Student: A tryptophan on a helix near the end of the target stands out in this site, which also takes in strands and loops. The target is a translational machinery protein from Alphaproteobacteria, possibly just one domain of it, and the binder is an 85-residue minibinder.

Target: MSGHFHAVVWIDHHEARVFHFSASEADTIVVHPKDPVRHIHHKANSIGSGHASEDQEFLQNVTNALADAGAILVTGPANEKNVLVNHIAQHAPALKAKIQGVETLGHPTDGEVLALARKFFWEDHQEPPRVS

Starting binder: SLVARYFARLRRSSLEEIRREAARLERIADRLGPSRKYRVYRSFIAIVRAGRLSRRQIEDGLDFYAAMAERAPSPLFRAIERELR

Modelled complex:
Amino acid sequence: MSGHFHAVVWIDHHEARVFHFSASEADTIVVHPKDPVRHIHHKANSIGSGHASEDQEFLQNVTNALADAGAILVTGPANEKNVLVNHIAQHAPALKAKIQGVETLGHPTDGEVLALARKFFWEDHQEPPRVS
Amino acid sequence: SLVARYFARLRRSSLEEIRREAARLERIADRLGPSRKYRVYRSFIAIVRAGRLSRRQIEDGLDFYAAMAERAPSPLFRAIERELR
């Protein structure tokens, strides 16, 4: 319950960092999957599919952390950001409509996530020179 | 800037005035290009018009655009400035 309109999430298989932010301020929520040790010990024969079933509670907790936002940027280094978007589309379709972008971003500091998010929403109303 | 002061004044206005100005702002954005340009801005304006944001979220969004208008000109902000003349 931040009161901020904009949010960004950076998500991978180990955590999600959710920021509700203005031009100058930000509130941070960190979400972790349950039982990461069990996850490691049982991966040998559960490629892909075990990942999805164990991540549903994690993905829902991330969805809940984003629920107040009016505009959302989703980021992450690999496929988990796409899995989150699909989860939101299935379980919170009203929130899906507020996702404005999905961007690849590897291993950032919190400041780097916020800077990218502010730039993304800033550039929405500009037309920078195009690379031909 | 004129646009930054406009957004600052609008955030202090009644919800009815904000919704009327949102309709005007949407028309300005429509004249600048196809509907996929300025998508976040247009989404914000449409949600304000629909009455689906809290007062605090409306104020936060307007503060964001006021801050952006202070930082640099853009085709959108220049179009808004022309309307304010």
């Amino acid at each position: 319950m931040s009161g901020h309109f904009h949010a960004v999430v950076w998500i991978d298989h180990h955590e999600a960092r959710v920021f509700h932010f203005s031009a100058s301020e930000a509130d941070t929520i960190v979400v972790h999957p349950k039982d990461p040790v069990r996850h490691i010990h049982h991966k040998a024969n559960s490629i892909g599919s075990g990942h999805a079933s164990e991540d549903q509670e994690f993905l829902q907790n991330v969805t809940n952390a984003l629920a107040d936002a009016g505009a959302i940027l989703v980021t992450g280094p690999a496929n988990e950001k796409n899995v989150l978007v699909n989860h939101i589309a299935q379980h919170a379709p009203a929130l899906k409509a507020k996702i404005q972008g999905v961007e690849t971003l590897g291993h950032p500091t919190d400041g780097e996530v916020l800077a990218l998010a502010r730039k993304f929403f800033w550039e929405d109303h500009q037309e920078p020179p195009r690379v031909s | 800037s004129l646009v930054a002061r406009y957004f600052a004044r609008l955030r202090r206005s009644s919800l009815e005035e904000i919704r009327r100005e949102a309709a005007r702002l949407e028309r300005i954005a429509d004249r600048l290009g196809p509907s996929r340009k300025y998508r976040v801005y247009r989404s914000f304006i449409a949600i304000v018009r629909a009455g689906r944001l809290s007062r605090r979220q409306i104020e936060d969004g307007l503060d964001f655009y006021a801050a952006m208008a202070e930082r640099a000109p853009s085709p959108l902000f220049r179009a808004i400035e022309r309307e304010l003349r």

How should I read the results?

Tutor: Every structure and every effect on binding here is computed, not measured. Each trial is compared with the parent, the best design so far.

Student: The binder's F64, on helix 4, packs against the target's H6, A23 and F121, while its loop residue A72 grazes that tryptophan, W122. Is the binder predicted to attach better after F64R and A72I?

Tutor: No, far less well, and no reliable pose emerges. Putting a charge into a largely nonpolar contact may be costly, though the two substitutions cannot be separated here.

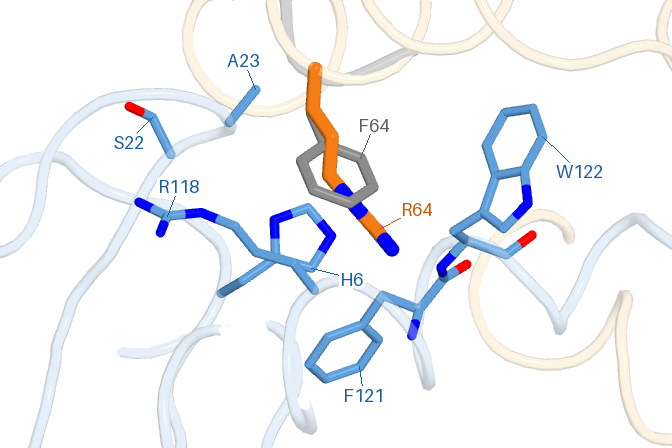
F64R laid onto the parent's pose near the target's H6, F121 and W122, with the old side chain gray, the new one orange and target residues blue. The close-ups each come from a single predicted structure, whose polar contacts are dashed; the text counts only contacts that most of the models share.

Student: One turn along from F64, the binder's M68 rests on the target's W122 and H125. Would ordering F64Y with M68K give me a better binder?

Tutor: No, a far worse one is predicted, with its placement uncertain. Both substitutions add polar groups beside the target's rings, and either could be responsible.

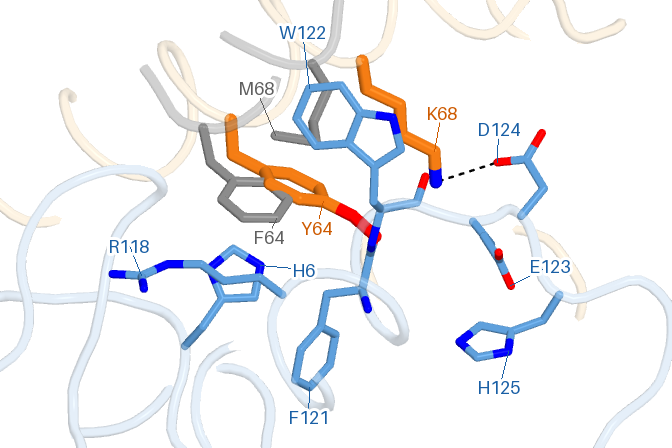
F64Y and M68K with the target's H6, F121, W122 and H125.

Student: The backbone of the binder's R39, on helix 3, hydrogen-bonds to the target's D124, and A67 on helix 4 just brushes the target's A23. How do R39S and A67F alter recognition?

Tutor: Predicted recognition worsens. Serine keeps the backbone bond and F67 packs on A23, but the binder's K37 loses its packing and salt bridge with the target's E127. Neither substitution can be singled out.

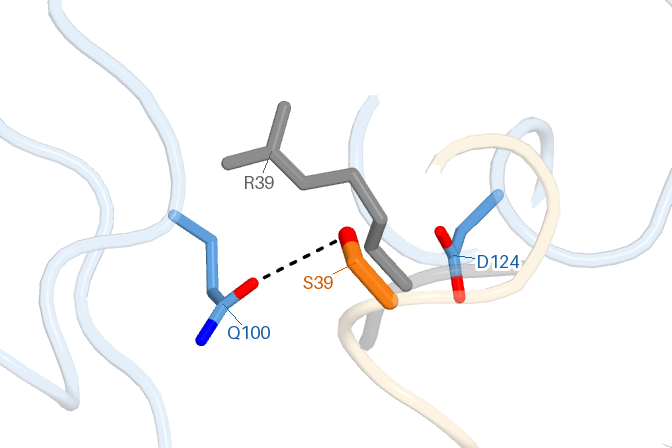
R39S with the target's Q100 and D124.

Student: Back to F64 and its contacts with H6, A23 and F121. Is F64I alone likely to strengthen binding?

Tutor: No, it probably weakens it greatly, and the binder finds no convincing position. Isoleucine is hydrophobic too, so this spot seems to need something more, perhaps the breadth of a flat ring.

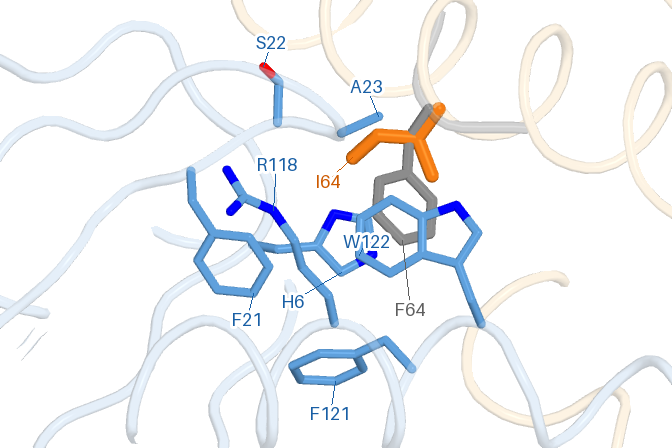
F64I with the target's H6, A23, F121 and W122.

Student: The binder's V40, on helix 3, packs on the target's Q100, F121 and D124, and its backbone bonds to D124. What does V40F together with F64I do to the strength of the complex?

Tutor: It is predicted to weaken it greatly, again without a dependable pose. F64I does that by itself, so all we learn about V40F is that it brings no rescue.

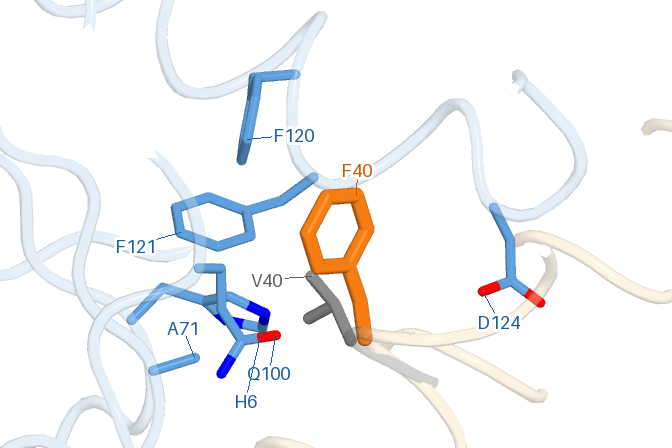
V40F with the target's Q100, F121 and D124.

Student: The binder's D60, on helix 4, packs against the target's H4 and hydrogen-bonds both to it and to the backbone of F5. Does the modelled binder attach better after D60E?

Tutor: No, it attaches far less well in the model, and its position is unresolved. The charge is unchanged, which suggests that reach matters: an extra methylene may carry the carboxylate past its partners.

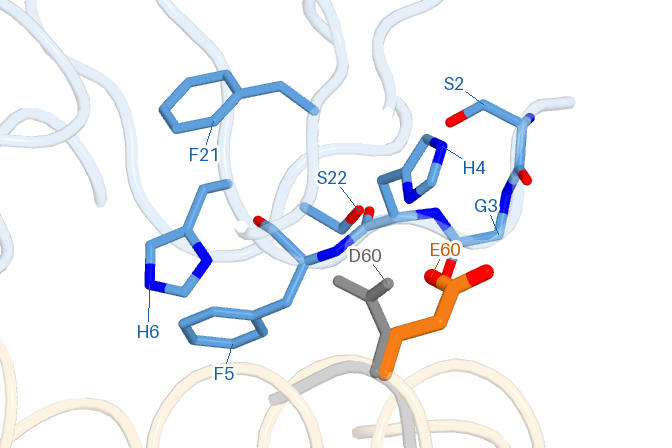
D60E laid onto the parent's pose beside the target's H4 and F5.

Student: Would ordering F64L, with leucine replacing the ring that meets H6, A23 and F121, give me a better binder?

Tutor: No, the prediction is a far worse binder with no trustworthy pose. Leucine branches farther out than isoleucine yet fares similarly, so the missing ring is a likelier cause than the branching.

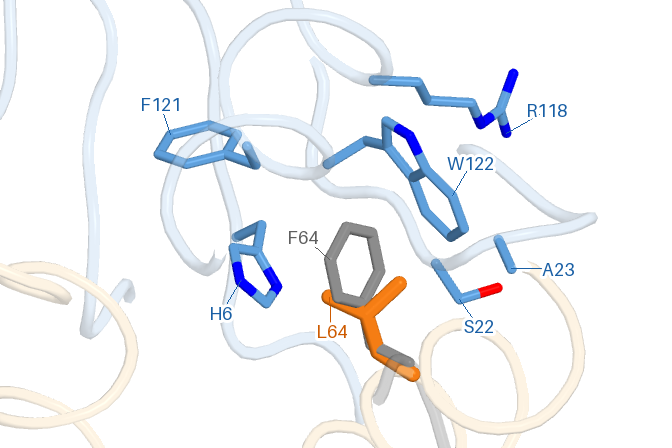
F64L with the target's H6, A23, F121 and W122.

Student: The binder's loop residue S74 lies against the target's H125. How does S74Q alter recognition when paired with D60E, at the contact with H4 and F5?

Tutor: Recognition is predicted to worsen. The drop is smaller than with D60E alone, but the pose remains uncertain, so no contact explains the difference.

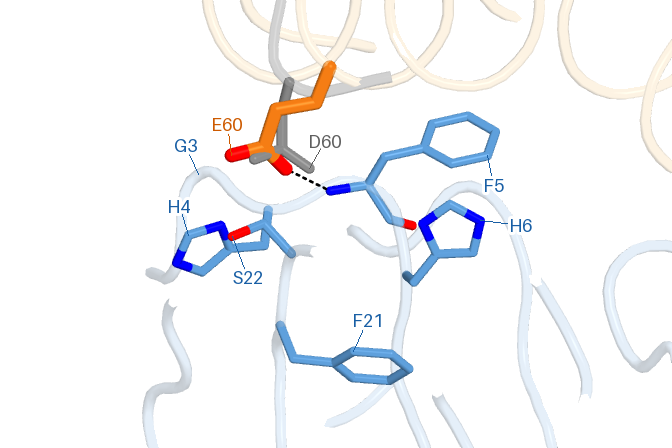
D60E with the target's G3, H4, F5 and H6.

Student: A67 only skims the target's A23. Is A67V likely to strengthen binding?

Tutor: No, it is probably neutral, and the parent stays. Valine packs on A23 and the binder's P75 meets the target's E127, while K37 loses its hold on E127. These changes may cancel, or may simply matter little.

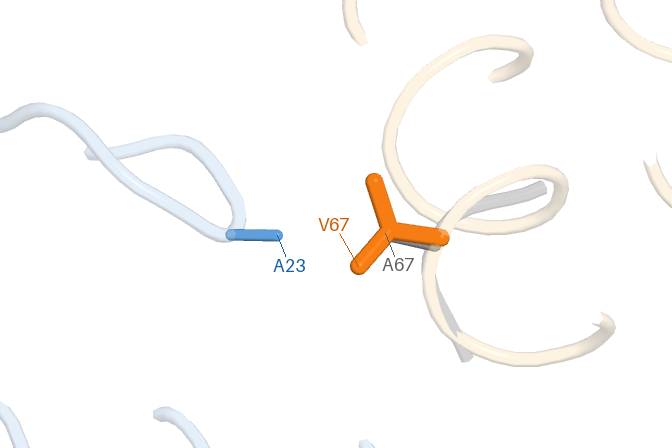
A67V with the target's A23.

Student: R39 bonds to D124 through its backbone. What does R39I do to the strength of the complex?

Tutor: It weakens it in the prediction. Isoleucine only grazes the target's Q100, the backbone bonds from binder positions 39 and 41 to D124 disappear, and so does the K37 salt bridge. The binder's I47 gains packing on the target's G70 and K98, apparently without compensating. The start of helix 3 may sit differently against D124.

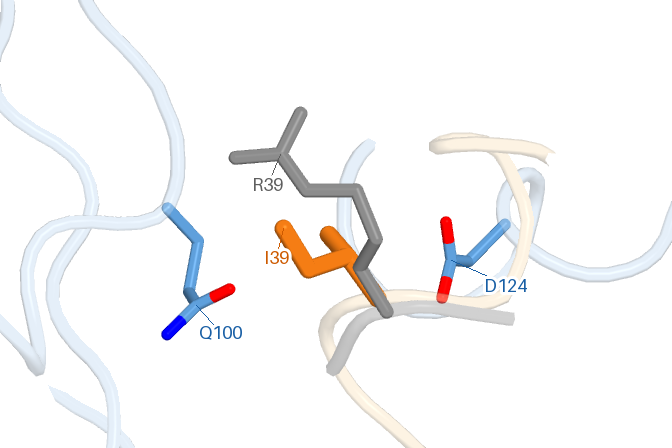
R39I with the target's Q100 and D124.

Student: Is the binder expected to attach better after D60Y replaces the aspartate bonded to H4 and F5?

Tutor: No, less well, and it cannot be placed with confidence. A bulky, neutral tyrosine presumably cannot reproduce the bonds of a short carboxylate.

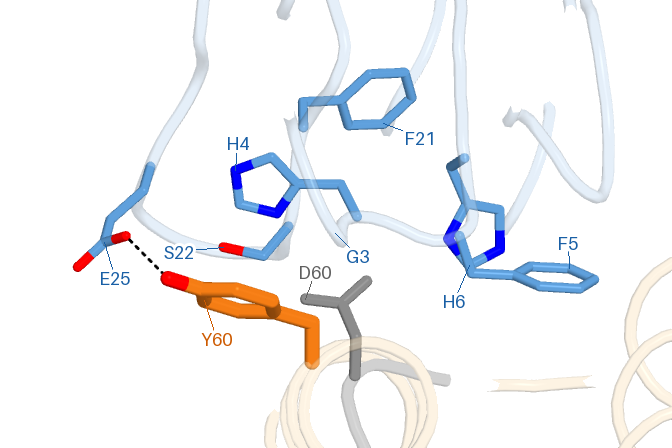
D60Y with the target's H4, F5, H6 and F21.

Student: The binder's Q57, on helix 4, hydrogen-bonds to the backbone of the target's D68. Would ordering Q57N give me a better binder?

Tutor: No, a worse one is predicted. Asparagine keeps that bond, adds one to the backbone of H4 and packs on the target's G3. Farther away, the binder's Y41 gains packing on H125, but K37 leaves E127 and the binder's Y38 loses its backbone bond to D124. The shorter side chain may draw one end in at the other's expense.

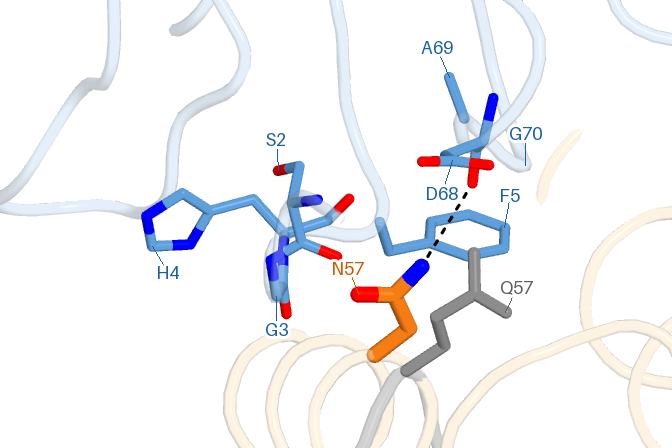
Q57N with the target's G3, H4 and D68.

Student: How do R39E and A67N alter recognition, given R39's backbone bond to D124 and A67's light touch on A23?

Tutor: Computed recognition worsens sharply, leaving no credible pose. Glutamate could be repelled by the nearby D124, but asparagine's share is unknown.

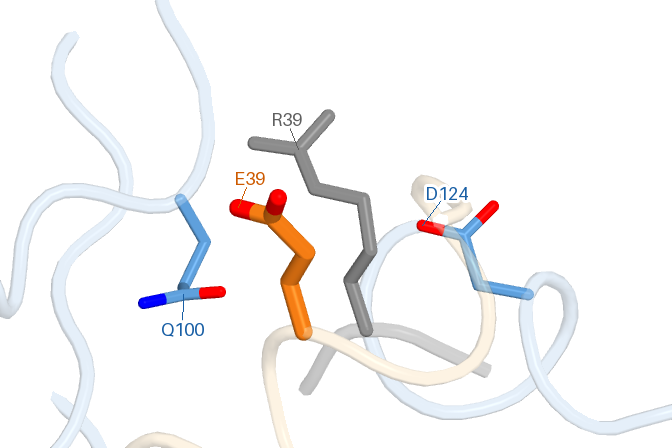
R39E with the target's Q100 and D124.

Student: Y38, in a binder loop, packs on H125 and bonds to D124 backbone to backbone, while A72 hardly reaches W122. Are Y38I and A72E likely to strengthen binding?

Tutor: No, they probably weaken it, and the pose is doubtful. Losing the ring against H125 or placing a charge beside W122 could each contribute.

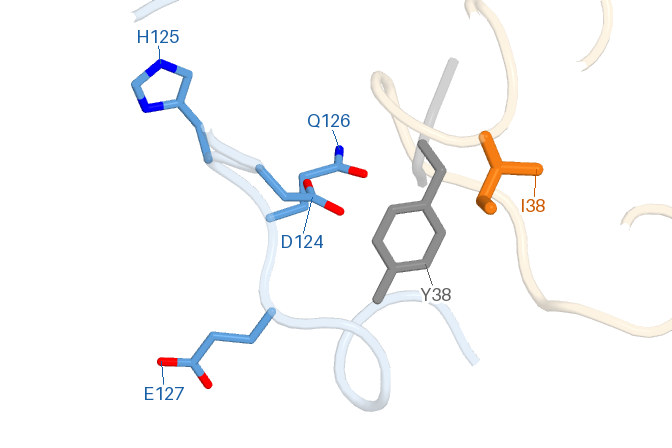
Y38I with the target's D124, H125, Q126 and E127.

Student: V40 and F64 both touch the target's F121. What does V40A with F64L do to the strength of the complex?

Tutor: The model has it weakening greatly, with no settled pose. F64L alone is enough for that, so alanine's own effect stays hidden.

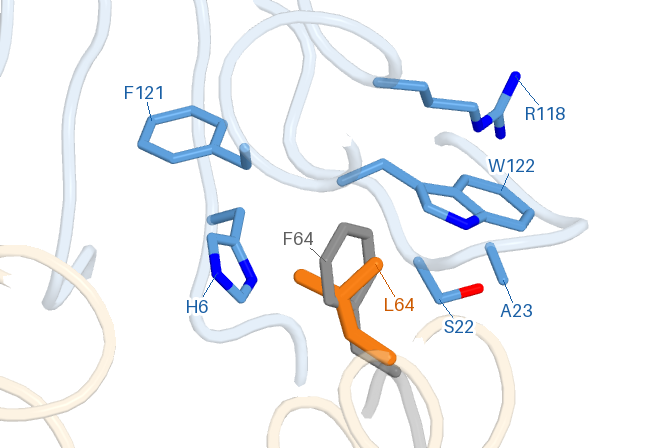
F64L with the target's H6, A23, F121 and W122.

Student: Is the binder predicted to attach better after F64W changes the residue facing H6, A23 and F121?

Tutor: Yes, it attaches better in the model, and this becomes the parent. Tryptophan keeps those partners and also reaches the target's F21, S22, R118 and W122. Its broad double ring probably fills the space between the target's strands and helix, which would also explain why leucine and isoleucine fall short. The gain comes despite losing the K37 salt bridge and the Y38 backbone bond.

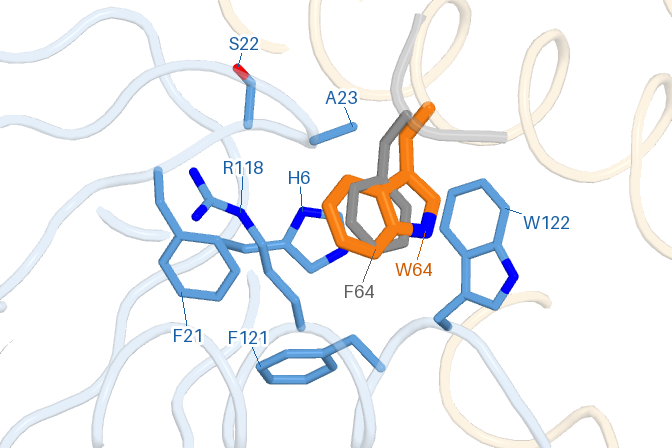
F64W with the target's H6, F21, S22, A23, R118, F121 and W122.

Student: In this parent, M68 packs on W122 and A72 makes only glancing contact with it. Would ordering M68Q with A72I give me a better binder?

Tutor: Yes, a better one is predicted, and both substitutions carry forward. Glutamine still packs on W122 and adds hydrogen bonds to its backbone and to H125, while isoleucine packs on W122 too. Elsewhere, I47 meets K98 and the binder's F77 meets H125. Covering the tryptophan while pairing with nearby polar groups plausibly helps, though the credit belongs to the pair.

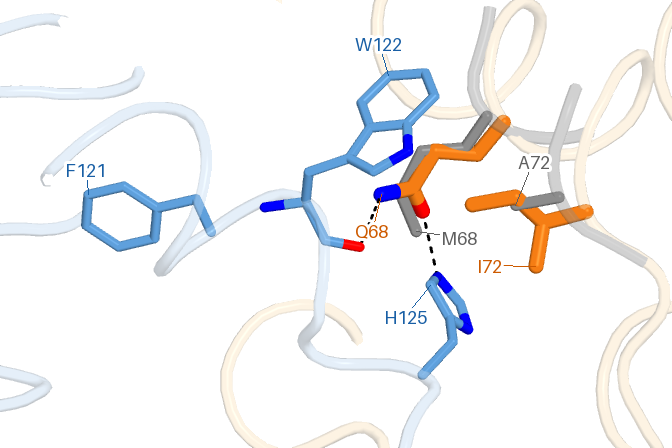
M68Q and A72I with the target's F121, W122 and H125.

Student: R39 now bonds to the backbone of Q100 as well as to D124, and I47, also on helix 3, packs on K98. How do R39T and I47Q alter recognition?

Tutor: Predicted recognition improves, making this the new parent. Threonine gives up both bonds and only skims Q100, while glutamine packs on G70 and hydrogen-bonds to its backbone. An amide suits an exposed loop backbone, but neither substitution is tested alone. Position 39's bond to D124 evidently is not essential here.

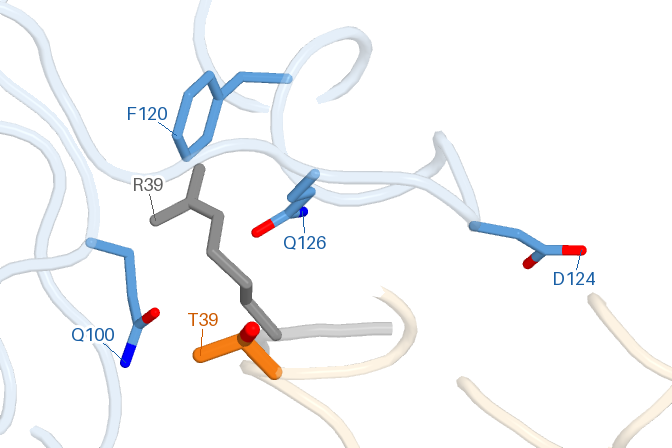
R39T with the target's Q100, F120, D124 and Q126.

Student: D60 still holds H4 and F5, and W64 spans the patch from H6 to W122. Are D60T and W64E likely to strengthen binding?

Tutor: No, they probably weaken it greatly, so the parent stays. The binder shifts: threonine merely packs on F5, and glutamate touches H6 and S22 and bonds to the backbone of A23. Q57 gains a bond to the backbone of the target's A69 but leaves G3, and V40 leaves Q100. Losing both the aspartate's bonds and the ring's packing probably outweighs the new contacts.

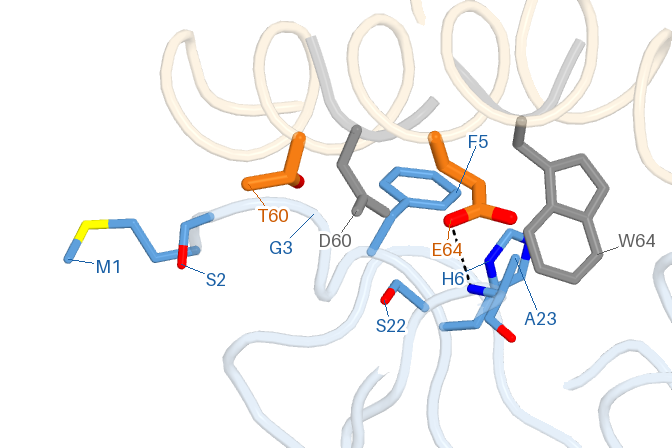
W64E and D60T with the target's F5, H6, S22 and A23.

Student: Which design is best overall?

Tutor: The one carrying R39T, I47Q, F64W, M68Q and A72I. It is predicted to bind far better than the start, with a confidently modelled interface.

Final binder: SLVARYFARLRRSSLEEIRREAARLERIADRLGPSRKYTVYRSFIAQVRAGRLSRRQIEDGLDWYAAQAERIPSPLFRAIERELR

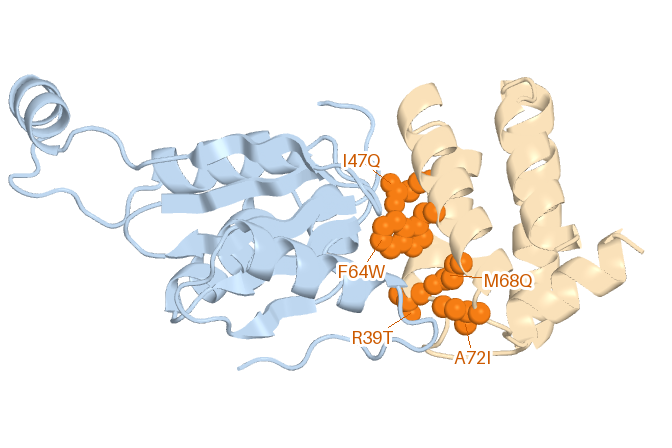
The whole final complex, with the target pale blue, the binder pale orange and side chains that differ from the start as orange spheres.

Student: What does this target want from a binder?

Tutor: The predictions favor a large aromatic, tryptophan, at binder position 64, between the target's H6, F21, F121 and W122. They favor a short aspartate at 60 for H4 and the F5 backbone, and glutamine over asparagine at 57. Glutamine at 68 with isoleucine at 72 suits the target's W122, and glutamine at 47, introduced with threonine at 39, pairs with the G70 backbone. The binder's Y38 on H125, V40 on F121, and F44 and L53 on F5 persist, though none is tested alone.

The predictions argue against aliphatic residues at 64 and longer or bulkier ones at 60, and probably against charge at 64. Extra bulk at 67 brings no predicted gain, and the salt bridge to the target's E127 appears dispensable.